# A helical minibinder against a clam fatty acid-binding protein

The target is fatty acid-binding protein 10-A, liver basic-like, from Veneridae: MDMNGKWKLVSAENIPEICDVLGTTAENKDLAIKLMSLGSNGTQYINIDGDNVSIIYNIPGKTIKIDTKMGQPVDMPFFDGRMLKCVFSVNGDNIVENQTGAFEAVNICFRQGSQLVLKMTAKGVTTTRVYDKE

The starting binder has 70 residues: SKEEEAKELEALLDEAQDVSWALNLLQVRVERSNAFSEEDKARMSKYIDTAIEKVEKIIEILRERIMELQ

Backbone model:
């Protein structure tokens, strides 16, 4: 899977809009905007080996580690502490993460040229983050 | 042992990350407060930005050391 490696955030779009539809508090919306900005040095470390999924998300002041398997539900905190149940799968060239619990969302991760693109969609609103490989 | 050293470094990383998170939250709360003039908010935000930058450099060093032990 050509998604493996260390990825650095270079673009983030529609963060305020996704926060609104997720019912994010005003304080946590401001925090999300601050921490997902281009200057945040956010990184994502991806290692997919067969059905094994290992992802490390680093943002200022927080590391979220995922160790799971394709198809296996895993409980995860969203950045604001709300709990989600997540299931990873492969759909064509996409890695798909289905989220339920505190809210419902679908994350799609795919390669676009030399970049990695992550799209989160909830209630018809899509936020897009783009990463360059380090 | 490498395992014990890695555990200690990860605990320090957690502590440094807590500091960074607290500074980011402080900045958001200052900006949202009605207790300060816009001038005072700008002054405090500038100092908080500097503090965050310095803590993030410490975090970077800790992450590099942890990677070296793997």
């Amino acid at each position: 899977m050509d998604m493996n490696g260390k990825w650095k955030l270079v673009s983030a779009e529609n963060i305020p809009e996704i926060c609104d539809v997720l019912g994010t508090t005003a304080e946590n919306k401001d925090l999300a905007i601050k921490l997902m900005s281009l200057g945040s040095n956010g990184t994502q470390y991806i290692n997919i080996d067969g059905d094994n999924v290992s992802i490390i998300y680093n943002i200022p002041g927080k590391t979220i580690k995922i160790d799971t398997k394709m198809g296996q539900p895993v409980d995860m905190p969203f950045f604001d502490g709300r709990m989600l149940k997540c299931v990873f799968s492969v759909n064509g060239d996409n890695i798909v993460e289905n989220q339920t619990g505190a809210f419902e969302a679908v994350n799609i991760c795919f390669r676009q040229g030399s970049q990695l693109v992550l799209k989160m969609t909830a209630k018809g609103v899509t936020t897009t983050r783009v990463y360059d490989k380090e | 042992s490498k395992e014990e050293e890695a555990k200690e470094l990860e605990a320090l990383l957690d502590e440094a990350q807590d500091v960074s998170w607290a500074l980011n939250l402080l900045q958001v709360r200052v900006e949202r407060s009605n207790a300060f003039s816009e001038e005072d908010k700008a002054r405090m935000s500038k100092y908080i930005d500097t503090a965050i930058e310095k803590v993030e450099k410490i975090i970077e060093i800790l992450r590099e050391r942890i990677m070296e032990l793997q």

## The site

The binder's two helices lie across two neighboring regions of the target. One is helical, with the acidic Glu27 and Asp30, the hydrophobic Leu31 and Leu35, and the basic Lys34. The other is the Pro60–Gly61 loop with its flanking strands, which carry Asn58, Lys62 and Thr63.

All structures and outcomes here are computed, with effects on binding inferred from models of the complex and not from measurement. Each mutant is compared with the parent sequence, meaning the best design so far, and its edits are kept only if it improves on that parent.

## Helix 1 and the target's acidic patch

With R29P, predicted affinity falls sharply. The binder's Arg29, in helix 1, rests against the target's Glu27 and forms a salt bridge with it, whereas the mutant has no reliable docked position. Proline removes the charge and also lacks the backbone NH that a helix needs, so either loss could be responsible.

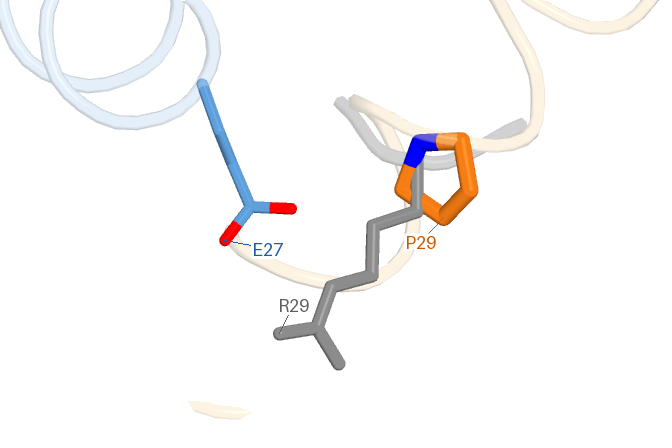
R29P overlaid on the parent pose beside the target's Glu27, with the old side chain gray, the new one orange and target residues blue. Only one of the repeated predictions is pictured each time, with dashes for its possible hydrogen bonds; some don't hold up in repeat predictions, and the text doesn't count them.

The combination L25A, Q27D and R29L is disfavored by the calculation. On the binder, Ala25 gives up leucine's contact with the target's Glu27, and Leu29 still touches that glutamate but cannot pair with its charge. The binder's Asp27 trades a hydrogen bond for a salt bridge to the target's Lys34, and its Trp21 picks up the target's Phe79. These gains apparently do not cover the losses.

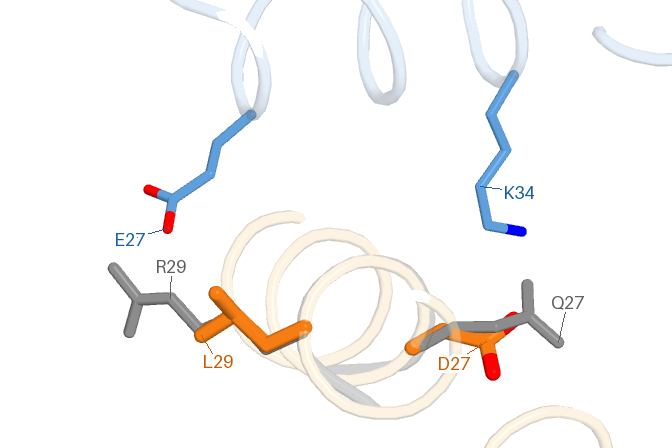
Q27D and R29L with the target's Glu27 and Lys34.

For K2R with I61R, predicted affinity is higher. Neither binder position, one at the start of helix 1 and one in helix 2, touches the target consistently before or after, so contacts do not explain the gain. Both arginines enter the parent sequence.

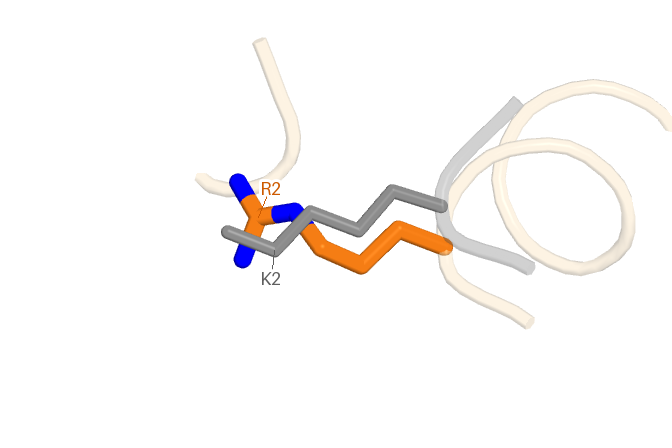
K2R, with no target residue near enough to draw.

## The helical face and the Pro60–Gly61 loop

Together, V28H, D49Y and R63Y greatly reduce predicted binding. The binder's Val28 normally fits against the target's Asp30 and Leu31, while its Arg63 donates hydrogen bonds to the target's Asn58 and Thr63. The mutant docks differently: its His28 meets the target's Ser54 and Asp67, its Tyr63 lies on the loop, and position 49 stays out of contact. Changing contacts on both helices at once may be what unseats it.

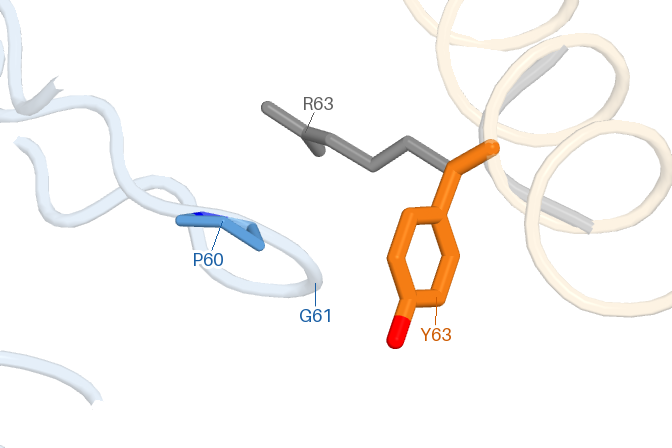
R63Y near the target's Pro60 and Gly61, with the parent binder overlaid on the mutant's pose.

R32P is strongly disfavored by the calculation. The binder's Arg32 covers the target's Ala26 and Glu27 and makes a salt bridge to Asp30. With proline there, the model finds no dependable pose. As at position 29, lost charge and a distorted helix are both plausible causes.

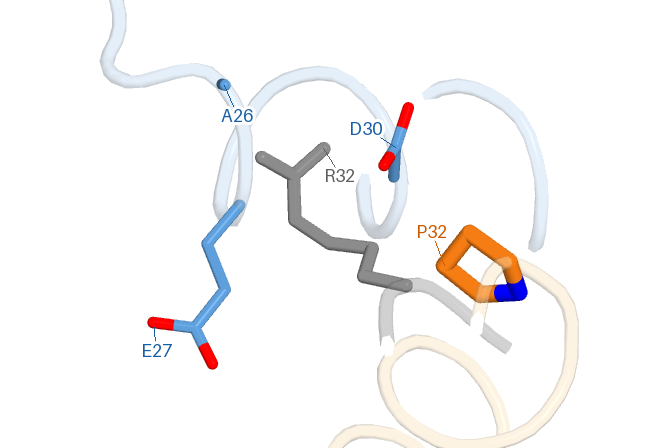
R32P with the target's Ala26, Glu27 and Asp30.

Predicted affinity is much lower for the mutant carrying W21Q, N24Y and R63Q. In the parent, the binder's Trp21 spans the target's Leu31, Leu35, Gly61 and Lys62, and its Asn24 hydrogen-bonds to the target's Lys34. The edits put a polar group against the leucines, add bulk near Lys34 and shorten the donor at binder position 63. No convincing complex forms, and the blame cannot be divided.

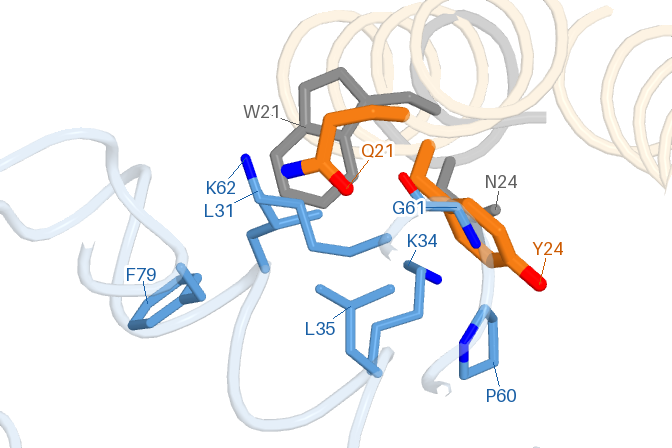
W21Q and N24Y among the target's Leu31, Lys34, Leu35, Gly61 and Lys62.

Pairing Q17H with M67L lowers predicted affinity. The binder's His17 lies along the target's Gly61, Lys62 and Thr63 but lacks the hydrogen bond that Gln17 makes to Thr63. Near the end of helix 2, Leu67 loses methionine's contact with the target's Tyr45. Both replacements are less flexible and may be less able to reach their partners.

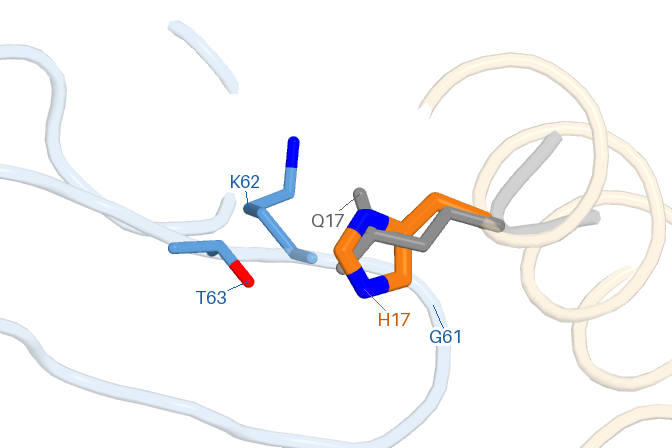
Q17H beside the target's Gly61, Lys62 and Thr63.

When I52L, E56L and M67D are combined, predicted binding is heavily reduced. All three sit in helix 2. The binder's Ile52 only grazes the target's Lys34 and its Glu56 leans on the target's Pro60, but neither leucine keeps a steady contact. Its Asp67, short and charged, scarcely reaches the target's Tyr45. The modest contacts of this helix may matter collectively.

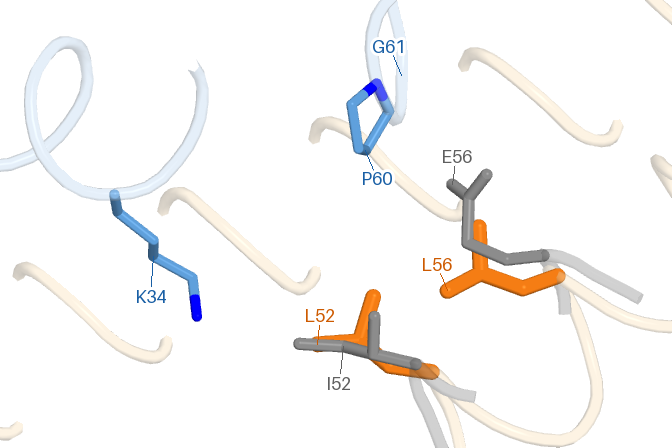
E56L and I52L near the target's Lys34, Pro60 and Gly61.

S20F, L25K and R32K together bring a steep fall in predicted affinity, and the docking becomes uncertain. The binder's small Ser20 hydrogen-bonds to the backbone of the target's Gly61, which phenylalanine cannot do and may crowd. The binder's Lys25 replaces a hydrophobic packing residue, and its Lys32 retains the charge but not arginine's reach or broad bonding group. Any of these could contribute.

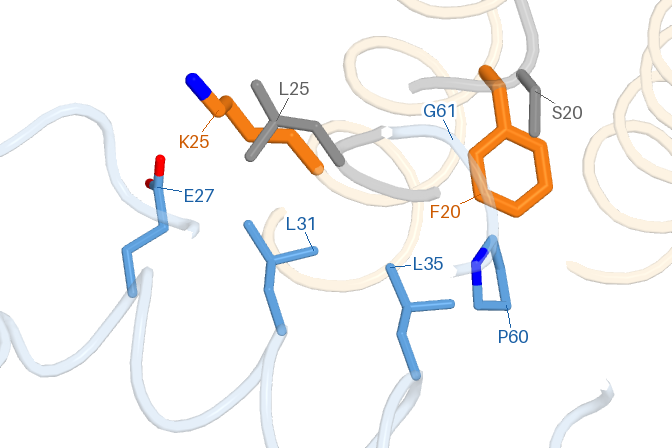
S20F and L25K with the target's Glu27, Leu31, Leu35, Pro60 and Gly61.

## Around the target's Thr63 and Lys34

With Q17E alone, predicted affinity rises. Like glutamine, the binder's Glu17 touches the target's Gly61 and hydrogen-bonds to Thr63, but it also binds the Thr63 backbone and packs against Lys62. Elsewhere, the binder's Glu10 gains a salt bridge to the target's Lys65, and its Arg63 adds hydrogen bonds to the backbone of the target's Ile59 and Lys62.

A carboxylate accepts hydrogen bonds through both oxygens and suits a strand bearing lysines, which probably helps seat this end of the binder. Glu17 joins the parent sequence.

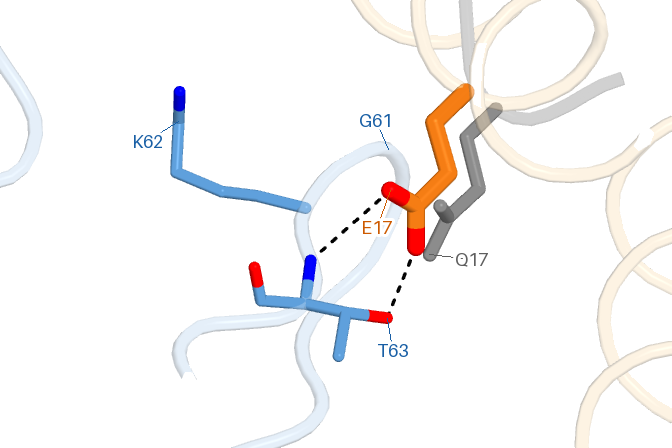
Q17E against the target's Gly61, Lys62 and Thr63.

The calculation disfavors E17Y with L25M and V28A. The binder shifts to another pose, with its Tyr17 on the target's Tyr45 and Asn58, its Met25 on the target's Asn47 and Ser54, and its Ala28 out of contact. Giving up the bonds to the target's Thr63 while shrinking the side chain against Leu31 may leave too little to hold the original arrangement.

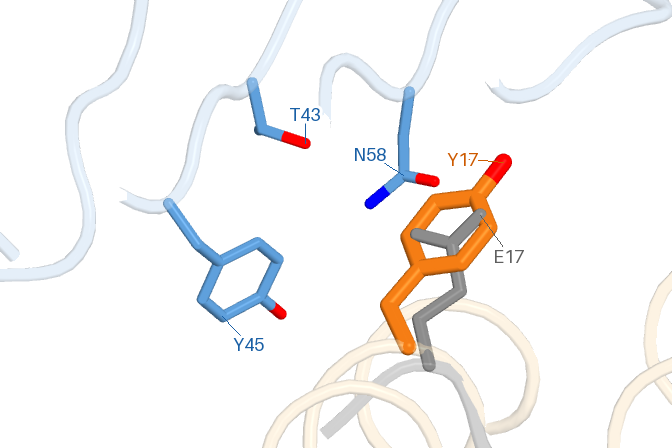
E17Y near the target's Thr43, Tyr45 and Asn58, with the parent binder overlaid on the mutant's pose.

For N24D, Q27N and I52F, predicted affinity is far lower. All three binder positions face the target's Lys34, with Asn24 and Gln27 hydrogen-bonding to it. Aspartate might seem a natural partner for lysine, yet this mutant cannot be placed with confidence. The shorter Asn27, the bulkier Phe52 or a charge beside the target's Leu35 could each be at fault.

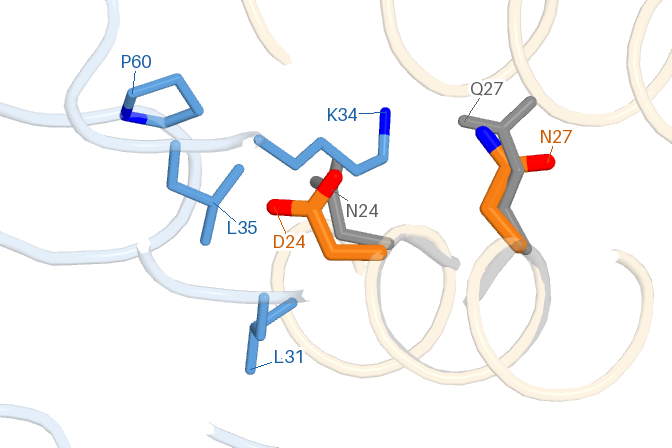
N24D and Q27N overlaid on the parent pose near the target's Leu31, Lys34, Leu35 and Pro60.

Predicted binding is severely reduced by E17Q, N24Y and R63Q. The binder's Gln17 moves to the target's Asn58, and its Tyr24 leaves Lys34 for the target's Ser54 and Asp67. Its Gln63 keeps a hydrogen bond to the target's Thr63 but loses arginine's other bonds. The contacts with the target's Lys65, Phe79 and Pro60 also disappear. Since earlier parents dock well with Gln17, that reversal alone is unlikely to explain the shift.

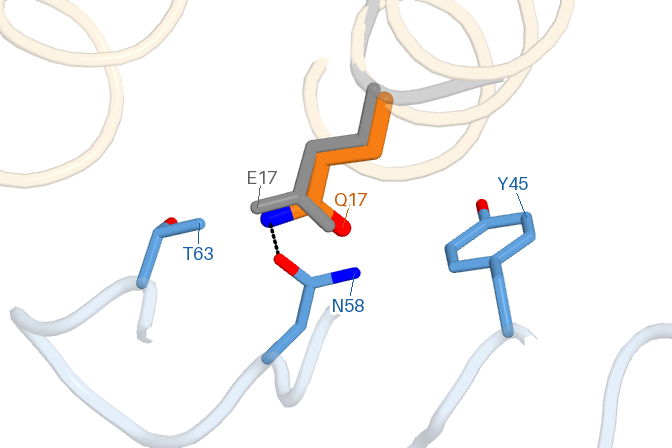
E17Q with the target's Tyr45, Asn58 and Thr63, with the parent binder overlaid on the mutant's pose.

## The contact face of helix 1 and its surroundings

With R29K, R32M and R63Q, predicted affinity drops steeply. These edits remove the binder's arginines facing the target's Glu27, Asp30 and loop backbone, and no trustworthy pose remains. Only lysine preserves the charge, and none offers arginine's fan of hydrogen-bond donors. No proline is involved, which suggests that these side chains matter as a group, apart from helix shape.

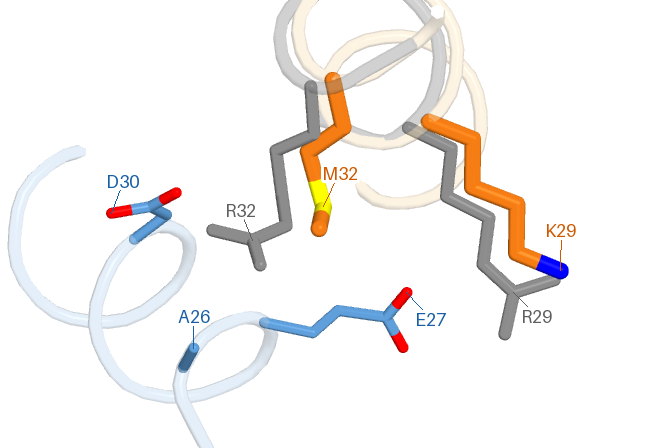
R32M and R29K overlaid on the parent pose beside the target's Ala26, Glu27 and Asp30.

L25K on its own gives lower predicted affinity. The binder's Leu25 packs against the target's Glu27, so lysine looks like an opportunity for a salt bridge. Instead it lies against the target's Leu31, while the binder's Val28 picks up Glu27. The position seems to suit leucine's packing better than an unpaired charge.

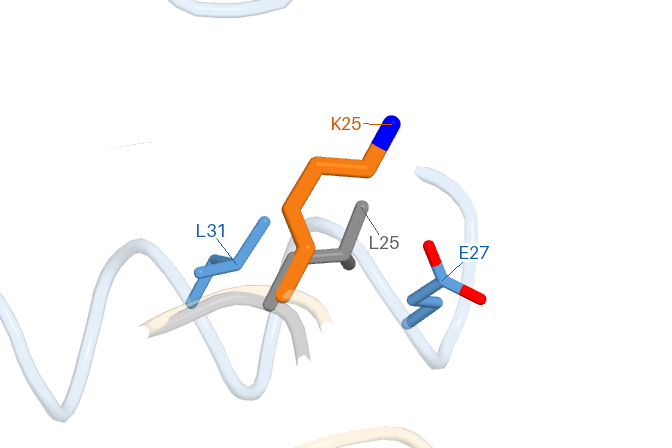
L25K with the target's Glu27 and Leu31.

Predicted binding is improved by L12E, W21M and E39A. The binder's Met21 keeps tryptophan's contacts with the target's Leu35, Gly61 and Lys62 but lets go of Leu31 and Phe79. Binder positions 12 and 39 have no steady target contact in either form. A flexible hydrophobic chain appears sufficient at position 21, although the contacts do not explain the gain and no single edit can claim it. All three pass into the parent sequence.

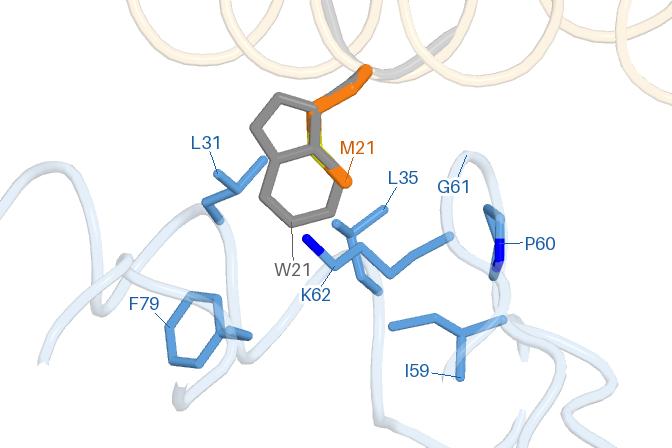
W21M among the target's Leu31, Leu35, Gly61, Lys62 and Phe79.

After L13A, predicted affinity is much lower. The binder's Leu13 only brushes the target's Thr63, yet the mutant has no well-defined pose. So slight a contact hardly accounts for this, and the leucine may instead support the packing of the binder's own helices.

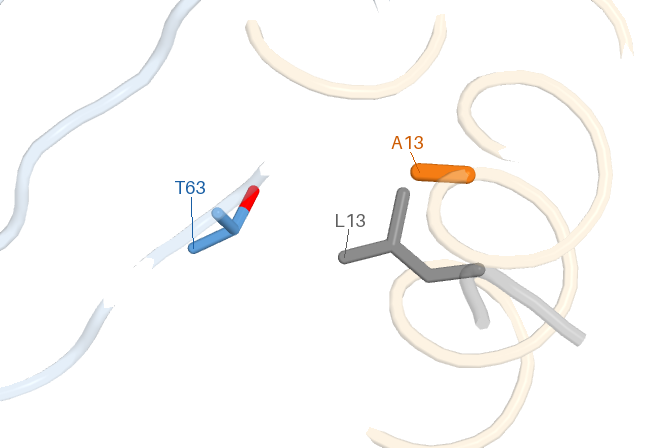
L13A near the target's Thr63.

Y47K leaves predicted binding essentially unchanged. Neither side chain at this helix 2 position contacts the target steadily, which fits its tolerance of a very different residue. The parent keeps Tyr47.

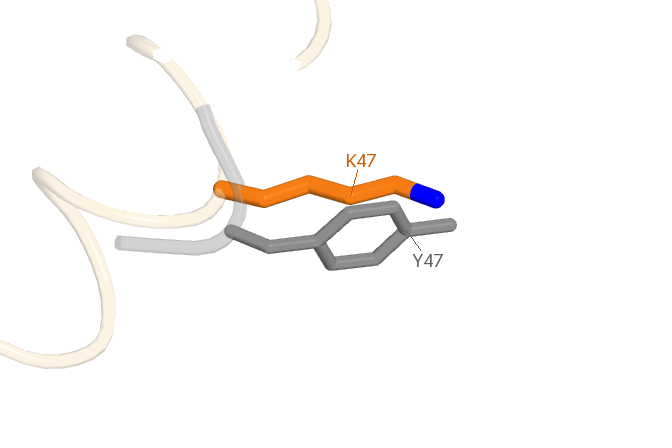
Y47K, with no target residue within drawing range.

The pair A22G and M67Q is strongly disfavored by the calculation, and the binder's placement becomes unreliable. Its Ala22 has no steady target contact, but glycine could loosen the middle of helix 1. Its Gln67 puts a polar amide where methionine packs on the target's Tyr45. The two effects cannot be separated.

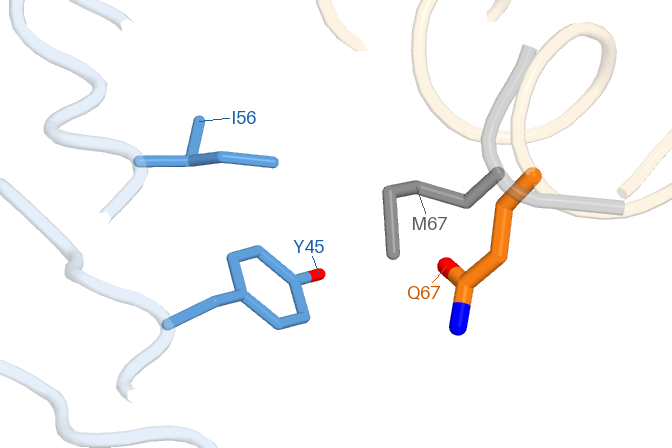
M67Q overlaid on the parent pose near the target's Tyr45 and Ile56.

## The interface as a whole

The best design carries K2R, L12E, Q17E, W21M, E39A and I61R. The calculation favors it by a wide margin over the start and models its interface with confidence.

Its sequence is: SREEEAKELEAELDEAEDVSMALNLLQVRVERSNAFSEADKARMSKYIDTAIEKVEKIIERLRERIMELQ

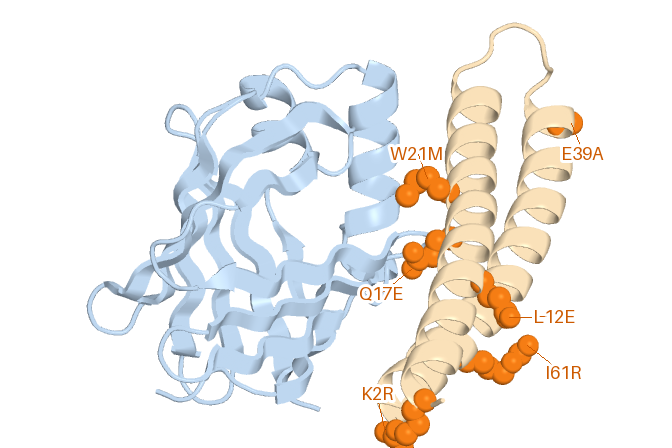
The final complex, with the target pale blue, the binder pale orange and side chains that differ from the start as orange spheres.

The predictions favor a binder that matches charge at both ends of the site. Arginines at binder positions 29 and 32 meet the target's Glu27 and Asp30. At the other end, the binder's Glu10 pairs with the target's Lys65, its Glu17 accepts hydrogen bonds from the target's Thr63, and its Arg63 donates them to the strands flanking the loop. Glu17 is the one gain traced to a single edit.

Between these ends, the models favor hydrophobic side chains at binder positions 21, 25 and 28, and the amides Asn24 and Gln27 facing the target's Lys34. On helix 2, Glu56 and Met67 rest on the target's Pro60 and Tyr45. Much of this evidence comes from combined edits, so individual preferences remain tentative.

The calculations argue against proline at binder positions 29 and 32, lysine at 25 and trimming Leu13. Less directly, they discourage glycine within helix 1, replacing the interface arginines, and aromatic rings in place of the hydrogen-bonding residues at binder positions 17, 20, 24 and 63.